The starting design is a 63-residue minibinder that lays two helices against indole-3-glycerol-phosphate synthase from a Parcubacteria group organism, at a site made mostly of loops.

Target sequence: MYKNIKIIAEVKTQSPFGYKSDNTWNELFKVANKIGDIISIHTDDRWGGSFDLIKKARSLTKKPILAKGIHERDEDIQKAIDAGADWVLVVGRIPRVHLEKCLIEPLTLQELKNIPESYKAVWNSRDLLNGKFKKESFEEARGLFKGWLCQASNIKTVDDIKKGAEAVLVGTYLLDFEKSVSYTQINSKYIG

Starting design: MTKENRDYPEAYERLLRAAERELARRGIGKEDPGYYEARLQSLALRLMNRWWAEEKEKRRAAQ

In silico complex, binder last:
């Protein structure tokens, strides 16, 4: 059990790379709302998202909501906040507005080096352009970045959480991750 | 895989080559591979986002 590590539980129904969940948005949301400290809702339709789904999620939970998307323009950030998001992911750039509410996802380690350590960053091990896993590891990213760093993608169970992660973002394997959290809590209670 | 999902990887390959050509036109070479890759990925992302926006508009207009 990683009780100091925040779980960002993502509702993802599809990806542009062939992933399609067997579960509905509502079914995935129910799991995310159960186990997440923060609930990640996609705004990009390539991943089955919309800004209206932020509004829907806001009406269904009091937990913090992360708007997950590339959010290429600063106006996308404002739109996510207006829809009810508490946090906004920004990919491949440092935004000029609402920095205190943004998580920055670099595309490469070179971009990560340029993020000031006072900002929150996400190392996503999946390449957003081709859908494949990057060669560069979370451990490399953690070594380069001294600030708050979230581990994203390819997290199936609690055993996949790497040393130094301050949060994990779980999407594709949300249901598997839920099972592993419950199992770890039961074992920790009896063993420890 | 849907028809749209097959089009996405093909667009990526095409747009990545377009990004490579644009970096070459700007005089950005591969002397620093890490820097080049960062510039390439950044430009490719912007091209993909524009392409996707145009694809959505085409489909809306066709309805």
């Amino acid at each position: 059990m990683y009780k100091n590590i925040k779980i960002i539980a993502e509702v993802k129904t599809q990806s542009p790379f062939g992933y399609k969940s067997d579960n509905t948005w509502n079914e995935l949301f129910k799991v995310a709302n159960k186990i997440g400290d923060i609930i990640s809702i996609h705004t990009d339709d390539r991943w089955g998202g919309s800004f209206d789904l932020i509004k829907k999620a806001r009406s269904l939970t009091k937990k913090p909501i992360l708007a997950k998307g590339i959010h290429e323009r600063d106006e996308d950030i404002q739109k996510a906040i207006d829809a009810g998001a508490d946090w906004v992911l920004v990919v491949g750039r440092i935004p000029r507005v609402h920095l205190e509410k943004c998580l920055i996802e670099p595309l490469t380690l070179q971009e990560l080096k340029n993020i000031p350590e006072s900002y929150k960053a996400v190392w996503n091990s999946r390449d957003l352009l081709n859908g494949k896993f990057k060669k560069e590891s979370f451990e490399e990213a953690r070594g380069l970045f001294k600030g708050w760093l979230c581990q994203a993608s390819n997290i199936k169970t609690v055993d996949d959480i790497k040393k130094g992660a301050e949060a994990v973002l779980v999407g594709t394997y949300l249901l598997d991750f839920e099972k592993s959290v419950s199992y770890t809590q039961i074992n920790s209670k009896y063993i420890g | 895989m849907t028809k749209e999902n097959r089009d996405y990887p093909e667009a990526y390959e095409r747009l990545l080559r377009a990004a490579e050509r644009e970096l070459a036109r700007r005089g950005i070479g591969k002397e620093d591979p890490g820097y080049y890759e960062a510039r390439l990925q950044s430009l490719a992302l912007r091209l993909m986002n524009r392409w996707w926006a145009e694809e959505k508009e085409k489909r809306r207009a066709a309805q």

On binder helix 1, Y8 rests against target P16, F17 and R46, hydrogen bonding to the arginine, while Y12 covers target L129 and N130. On helix 2, A38 meets target Q110, Q41 lies against target L107 and T108, and L45 fits among target I70, L107 and L129, with binder M48 also touching L129. Farther along, N49 hydrogen bonds to target R46 and E72, and W52 and K56 engage target D45.

All structures and outcomes here are computed, and none is measured in an assay. Each step introduces mutations into the template, the best binder so far, and is compared with it.

## Step 1: N5L and M48D

In the N5L/M48D variant, predicted recognition of the target is far poorer. L5 gains contact with target P16. D48 forms a salt bridge with target R46 but gives up methionine's contact with target L129, and binder Y8 loses its hold on that arginine. The new ion pair probably fails to repay these losses, and the template stays.

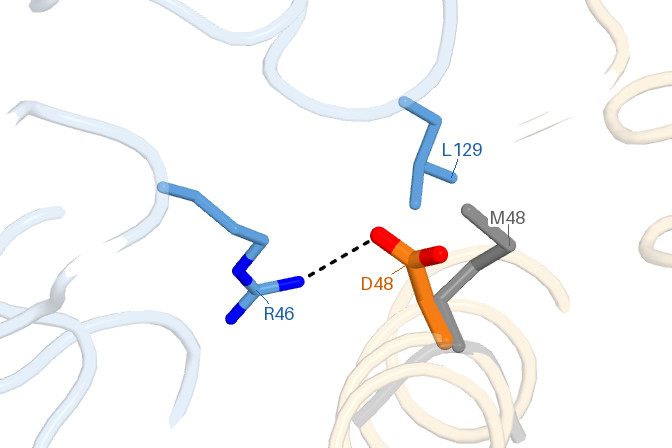
M48D with target R46 and L129, showing the old side chain in gray, the new one in orange and target residues in blue. Here and below, any dashes link polar atoms that lie close in one sampled model; the text follows the consensus of the predictions, so the two can differ.

## Step 2: M48W, N49H and K56Y

One would expect the M48W/N49H/K56Y variant to bind much more weakly than the template. It cannot be placed reliably, so its contacts are unknown. The mutations enlarge the side chain beside target L129, replace the amide bonded to target R46 and E72, and remove the charge paired with target D45. Any of these could matter.

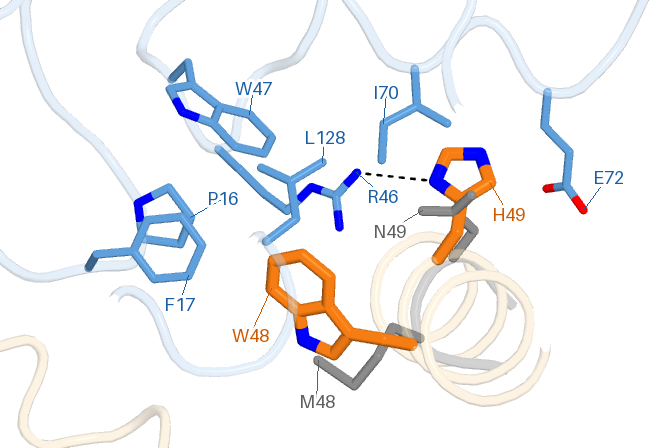
N49H and M48W amid target residues including F17, R46, I70 and E72.

## Step 3: M1L, N5F, Y12S and K56H

With M1L, N5F, Y12S and K56H, the modelled binder associates far less readily, and its position is uncertain. M1 and N5 offer little contact in the template. Likelier costs are shrinking Y12 to a serine too short to cover target L129 and N130, and losing the lysine beside target D45.

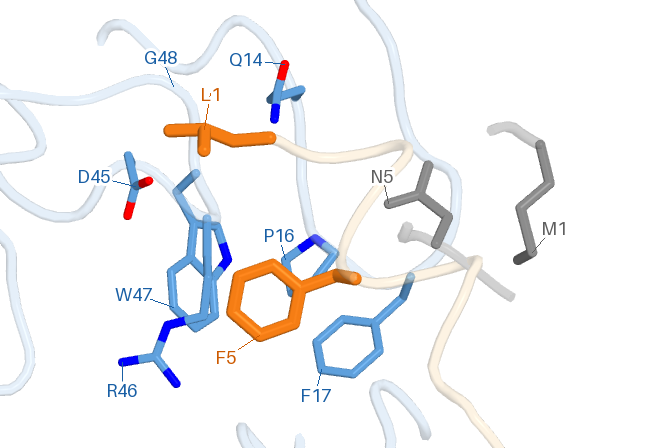
N5F and M1L, overlaid on the earlier pose, with target residues including Q14, P16, F17 and R46.

## Step 4: A44L and E55Q

A44L with E55Q is predicted to enhance affinity. Alanine hardly reaches target L129, whereas leucine settles against it. Binder Y12 also gains a hydrogen bond to target N130, although Y8 loses its bond to target R46. Position 55 stays clear of the target, so added hydrophobic burial at 44 is the likelier cause, though it is not isolated. Both mutations enter the template.

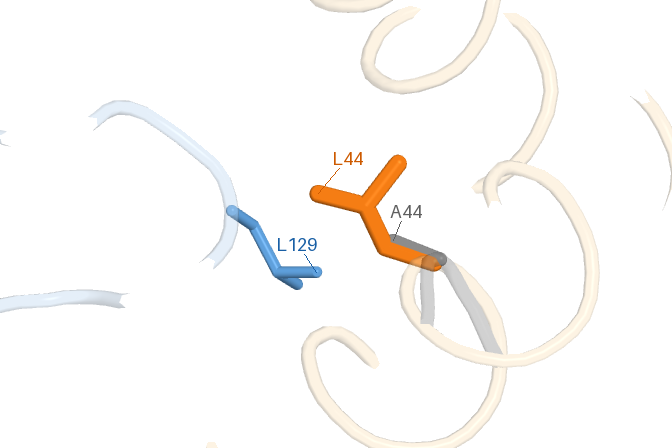
A44L beside target L129.

## Step 5: N5Q and E37S

In the N5Q/E37S variant, computed recognition is essentially intact. Position 5 only grazes target Q14, and position 37 target T108, both before and after. Binder Y8 picks up a hydrogen bond to the backbone of target L129, without evident benefit. These polar swaps at the rim are not carried forward.

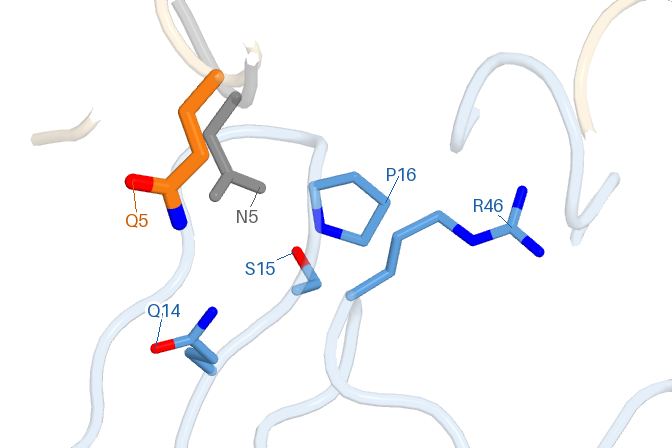
N5Q near target Q14, S15, P16 and R46.

## Step 6: N5S, Y8H, Y12F and R50Y

The N5S/Y8H/Y12F/R50Y variant is expected to bind far more weakly, and no dependable complex emerges. Positions 5 and 50 have little contact to lose. Histidine, however, offers target P16 and F17 a smaller, more polar ring, and phenylalanine lacks the hydroxyl to bond with target N130. Altering both tyrosines may loosen helix 1.

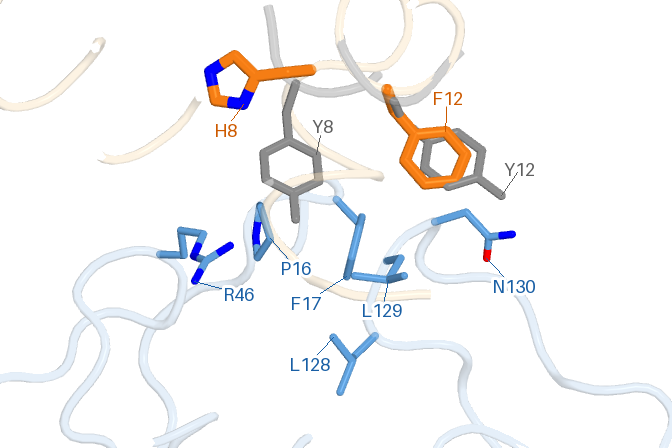
Y8H and Y12F, overlaid on the earlier pose, with target residues including P16, F17, L129 and N130.

## Step 7: Y12D, L45W, W52Q and K56Q

The variant carrying Y12D, L45W, W52Q and K56Q is predicted to associate much less readily. It has no trustworthy placement, and several causes are plausible. Aspartate brings a charge toward target L129, tryptophan may crowd target I70 and L107, and the glutamines remove an aromatic ring and a salt bridge at target D45.

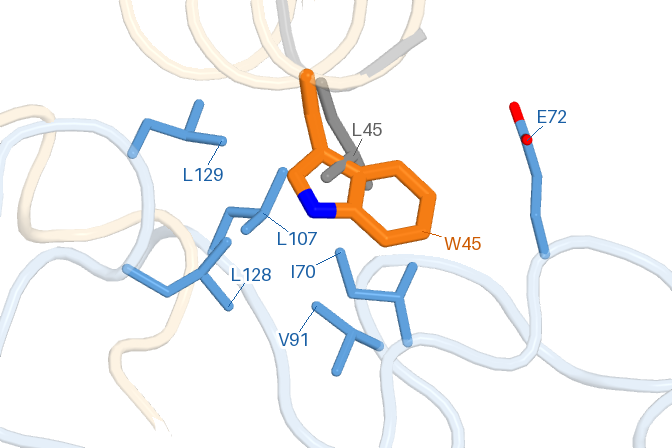
L45W, overlaid on the earlier pose, among target residues including I70, L107 and L129.

## Step 8: E37N and W52Y

E37N with W52Y is predicted to roughly preserve affinity. Like tryptophan, tyrosine lies against target D45 and R46 and hydrogen bonds to D45, suggesting that either aromatic donor serves here. Position 37 still only brushes target T108. The template keeps E37 and W52.

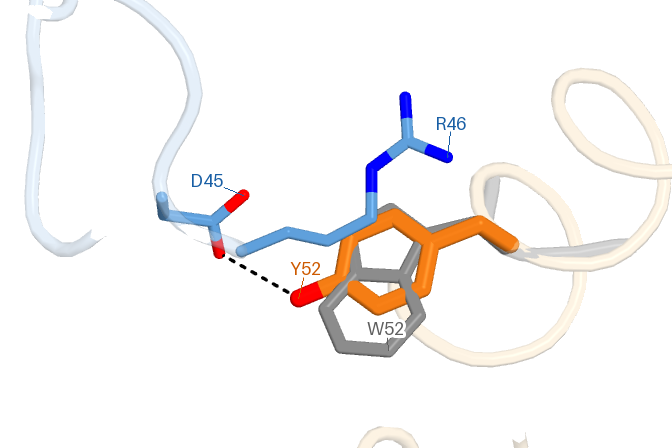
W52Y with target D45 and R46.

## Step 9: L45R and M48W

In the L45R/M48W variant, modelled recognition is much poorer, and the binding geometry is unresolved. Arginine would bring a charge into the hydrophobic patch of target I70, L107 and L129, where burying it should be costly. Tryptophan adds bulk nearby, as in step 2, so the loss cannot be assigned to either alone.

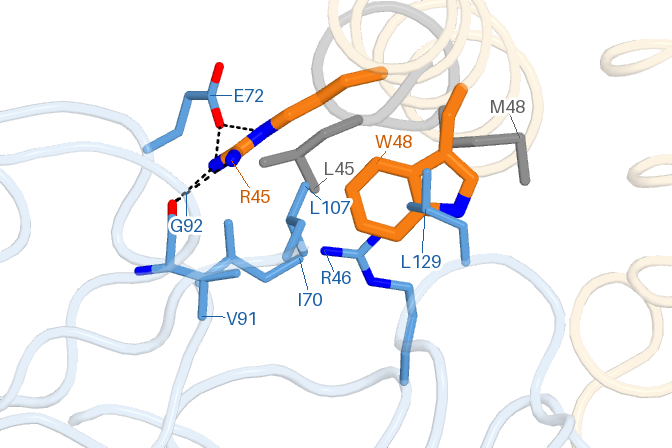
L45R and M48W with target residues including R46, I70, L107 and L129.

## Step 10: N5E, Q41K and S42K

One would expect the N5E/Q41K/S42K variant to bind more tightly than the template. K41 keeps glutamine's contacts with target L107 and T108, adds target L129 and forms a salt bridge with target D127. Lysine suits this spot, with a hydrocarbon stem for the leucines and a charged tip for the aspartate. E5 now rests on target P16, while K42 remains peripheral. Binder E37 meets target T108 but also nears the like charge of target E136. All three mutations are carried forward.

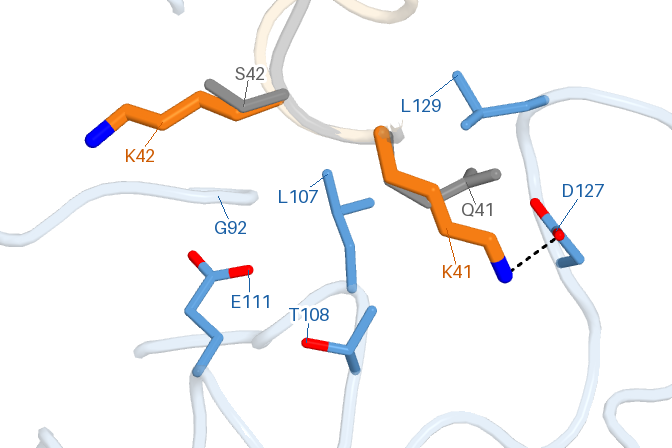
Q41K and S42K with target residues including L107, T108, D127 and L129.

## Step 11: E5L and W52E

With E5L and W52E, the binder is predicted to associate far less readily. In this template W52 touches target P16 and R46. Glutamate retains only the arginine contact and puts a negative charge near target D45, which probably repels it. Meanwhile position 5 shifts from target P16 to K132, and binder Y12 loses its bond to target N130.

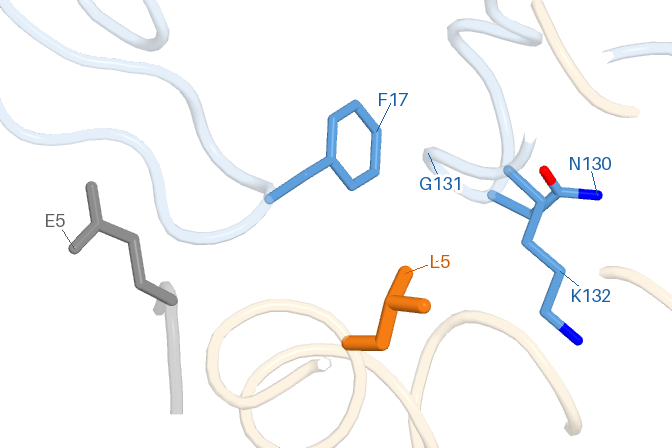
E5L, with the old binder overlaid on the new pose, near target F17, N130, G131 and K132.

## Step 12: E5Y, Y8I, Y12F and K41R

Together, E5Y, Y8I, Y12F and K41R are predicted to reduce affinity sharply. Y5 gains hydrogen bonds to target Q14 and the backbone of target D45. However, I8 trades target F17 for P16 and loses tyrosine's bond to the target L129 backbone, while F12 cannot bond to target N130. R41 keeps the salt bridge to target D127 but leaves target T108 and L129. Gains at the rim apparently do not offset these losses.

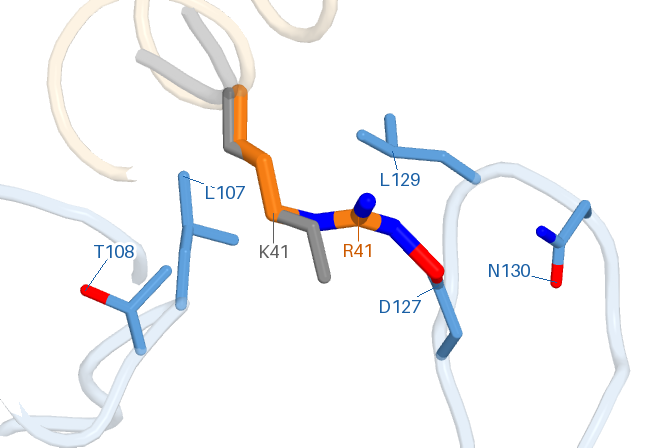
K41R with target L107, T108, D127, L129 and N130.

## Step 13: P9K, K42Q, L43V and A53D

In the P9K/K42Q/L43V/A53D variant, predicted recognition is better. Where lysine only skims the surface, Q42 lies against target L107 and hydrogen bonds to target E111 and the backbone of target G92. Binder E5 now meets target F17 and G18, and Y8 regains its bond to target R46. The other mutated positions make no lasting contact, which points to Q42, although replacing a proline could also affect helix 1. All four join the template.

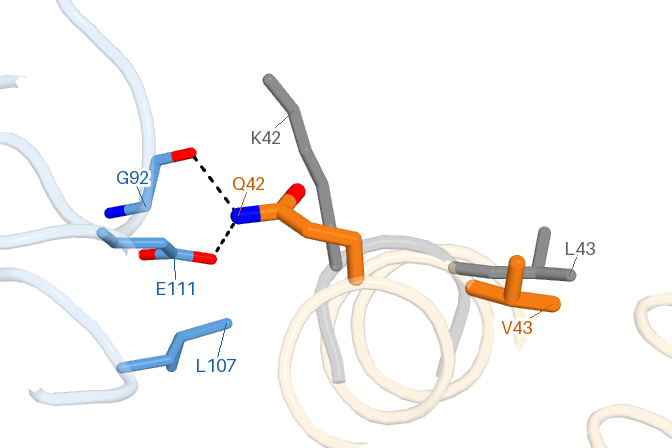
K42Q and L43V with target G92, L107 and E111.

## Step 14: E5Q, Y12W, L44K and M48Y

The E5Q/Y12W/L44K/M48Y variant is expected to bind much more weakly. Q5 retains only glancing contact with target F17 and G18, W12 lacks the bond to target N130, and K44 brings a charge beside target L129. Y48 touches target R46 and L129 more fully than methionine does, but binder Y8 lets go of target P16 and R46. The larger rings may be displacing helix 1.

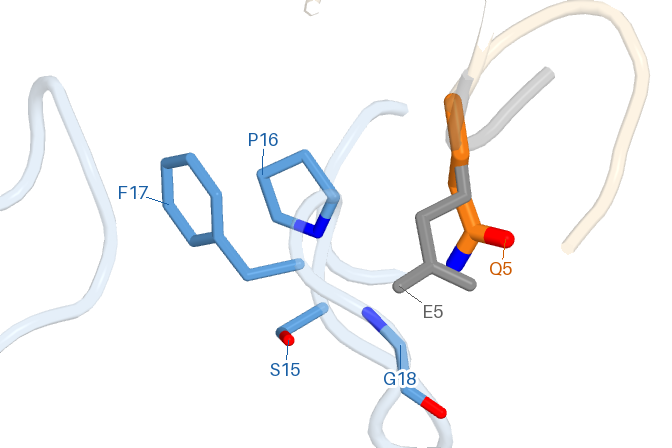
E5Q near target S15, P16, F17 and G18.

## Step 15: K41M, L44Y, N49K and K56N

With K41M, L44Y, N49K and K56N, computed association is far less favorable, and the binder cannot be positioned with confidence. Methionine has no charge to pair with target D127, tyrosine adds bulk at target L129, and lysine replaces a hydrogen-bonding amide with a positive charge near target R46. K56, only marginally touching target D45 in this template, seems less likely to matter.

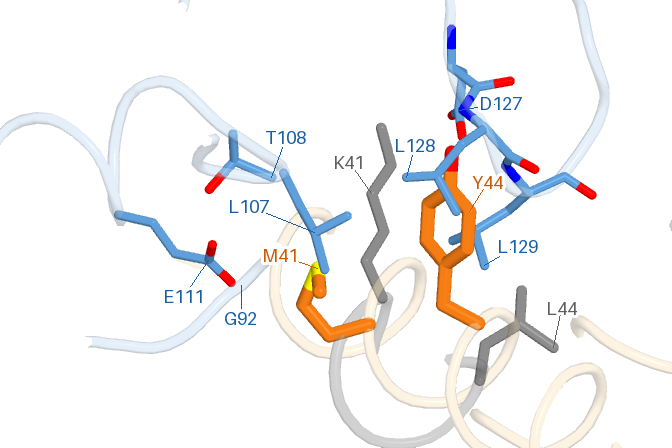
K41M and L44Y, overlaid on the earlier pose, with target residues including L107, D127 and L129.

## Step 16: Y8W, E37G and Q42N

Y8W, E37G and Q42N together are predicted to reduce affinity greatly. No reliable structure shows why. Tryptophan may fit poorly against target P16, F17 and R46, glycine tends to destabilize helices, and asparagine may be too short to reach both target G92 and E111.

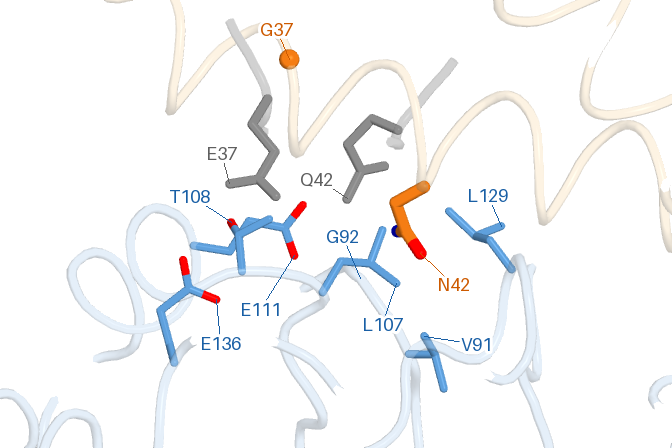
Q42N and E37G, overlaid on the earlier pose, with target residues including G92, T108, E111 and E136.

## Step 17: Y8F and K41Q

In the Y8F/K41Q variant, modelled recognition is far poorer. F8 still covers target P16 and F17, and Q41 still lies against target L107, T108 and L129. Gone are the tyrosine's contact and hydrogen bond with target R46, the lysine's salt bridge with target D127, and binder E37's contact with target T108. This suggests that the polar tips matter beyond the packing beneath them, though their shares cannot be separated.

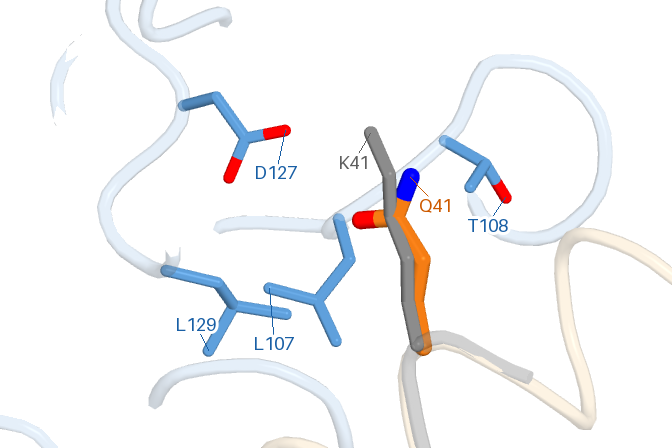
K41Q with target L107, T108, D127 and L129.

## Step 18: N49E and W52Q

One would expect the N49E/W52Q variant to bind far more weakly, and its placement is unreliable. Asparagine can both donate and accept hydrogen bonds, suiting target E72 and R46 at once, whereas glutamate would probably repel E72. Glutamine at 52 removes the ring that covers target D45 and R46. The template stands.

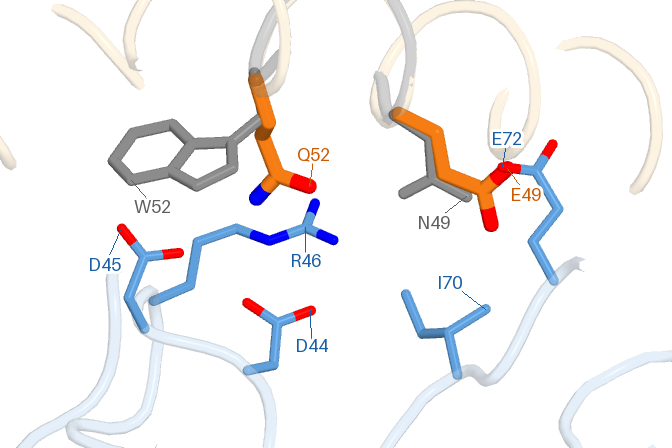
N49E and W52Q, overlaid on the earlier pose, with target residues including D45, R46 and E72.

## The final design

The best design comes from step 13 and is predicted to bind far better than the start, with a confidently modelled interface. It carries N5E, P9K, Q41K, S42Q, L43V, A44L, A53D and E55Q.

Final sequence: MTKEERDYKEAYERLLRAAERELARRGIGKEDPGYYEARLKQVLLRLMNRWWDEQKEKRRAAQ

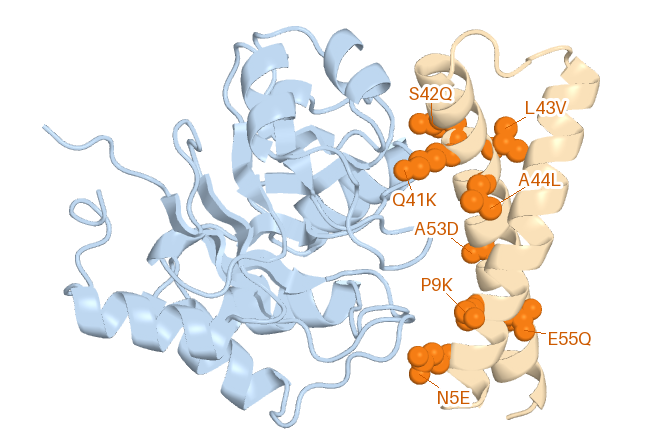
The final complex, with the target in pale blue, the binder in pale orange and side chains that differ from the start as orange spheres.

## What this target wants

The predictions favor a hydrophobic center ringed by well-matched polar groups, although every step changes several residues, so individual roles remain inferences. At the center, they favor leucines at binder positions 44 and 45, the first against target L129 and the second among target I70, L107 and L129. Beside these, they favor lysine at 41 to pair with target D127, and glutamine at 42 to reach target G92 and E111.

On helix 1, tyrosines at 8 and 12 supply both rings for packing and hydroxyls for target R46 and N130. Late in helix 2, the predictions favor asparagine at 49 for target R46 and E72, and tryptophan or tyrosine at 52 for target D45 and R46. Binder R50 and R59 add salt bridges to target E72 and D45 in the final model. Rim positions 5 and 37 appear to tolerate some polar swaps.

The predictions disfavor variants that put charge or large rings at 44, 45 or 48, place acids at 49 or 52 near the target's own acids, or strip the polar tips from Y8, Y12 and K41.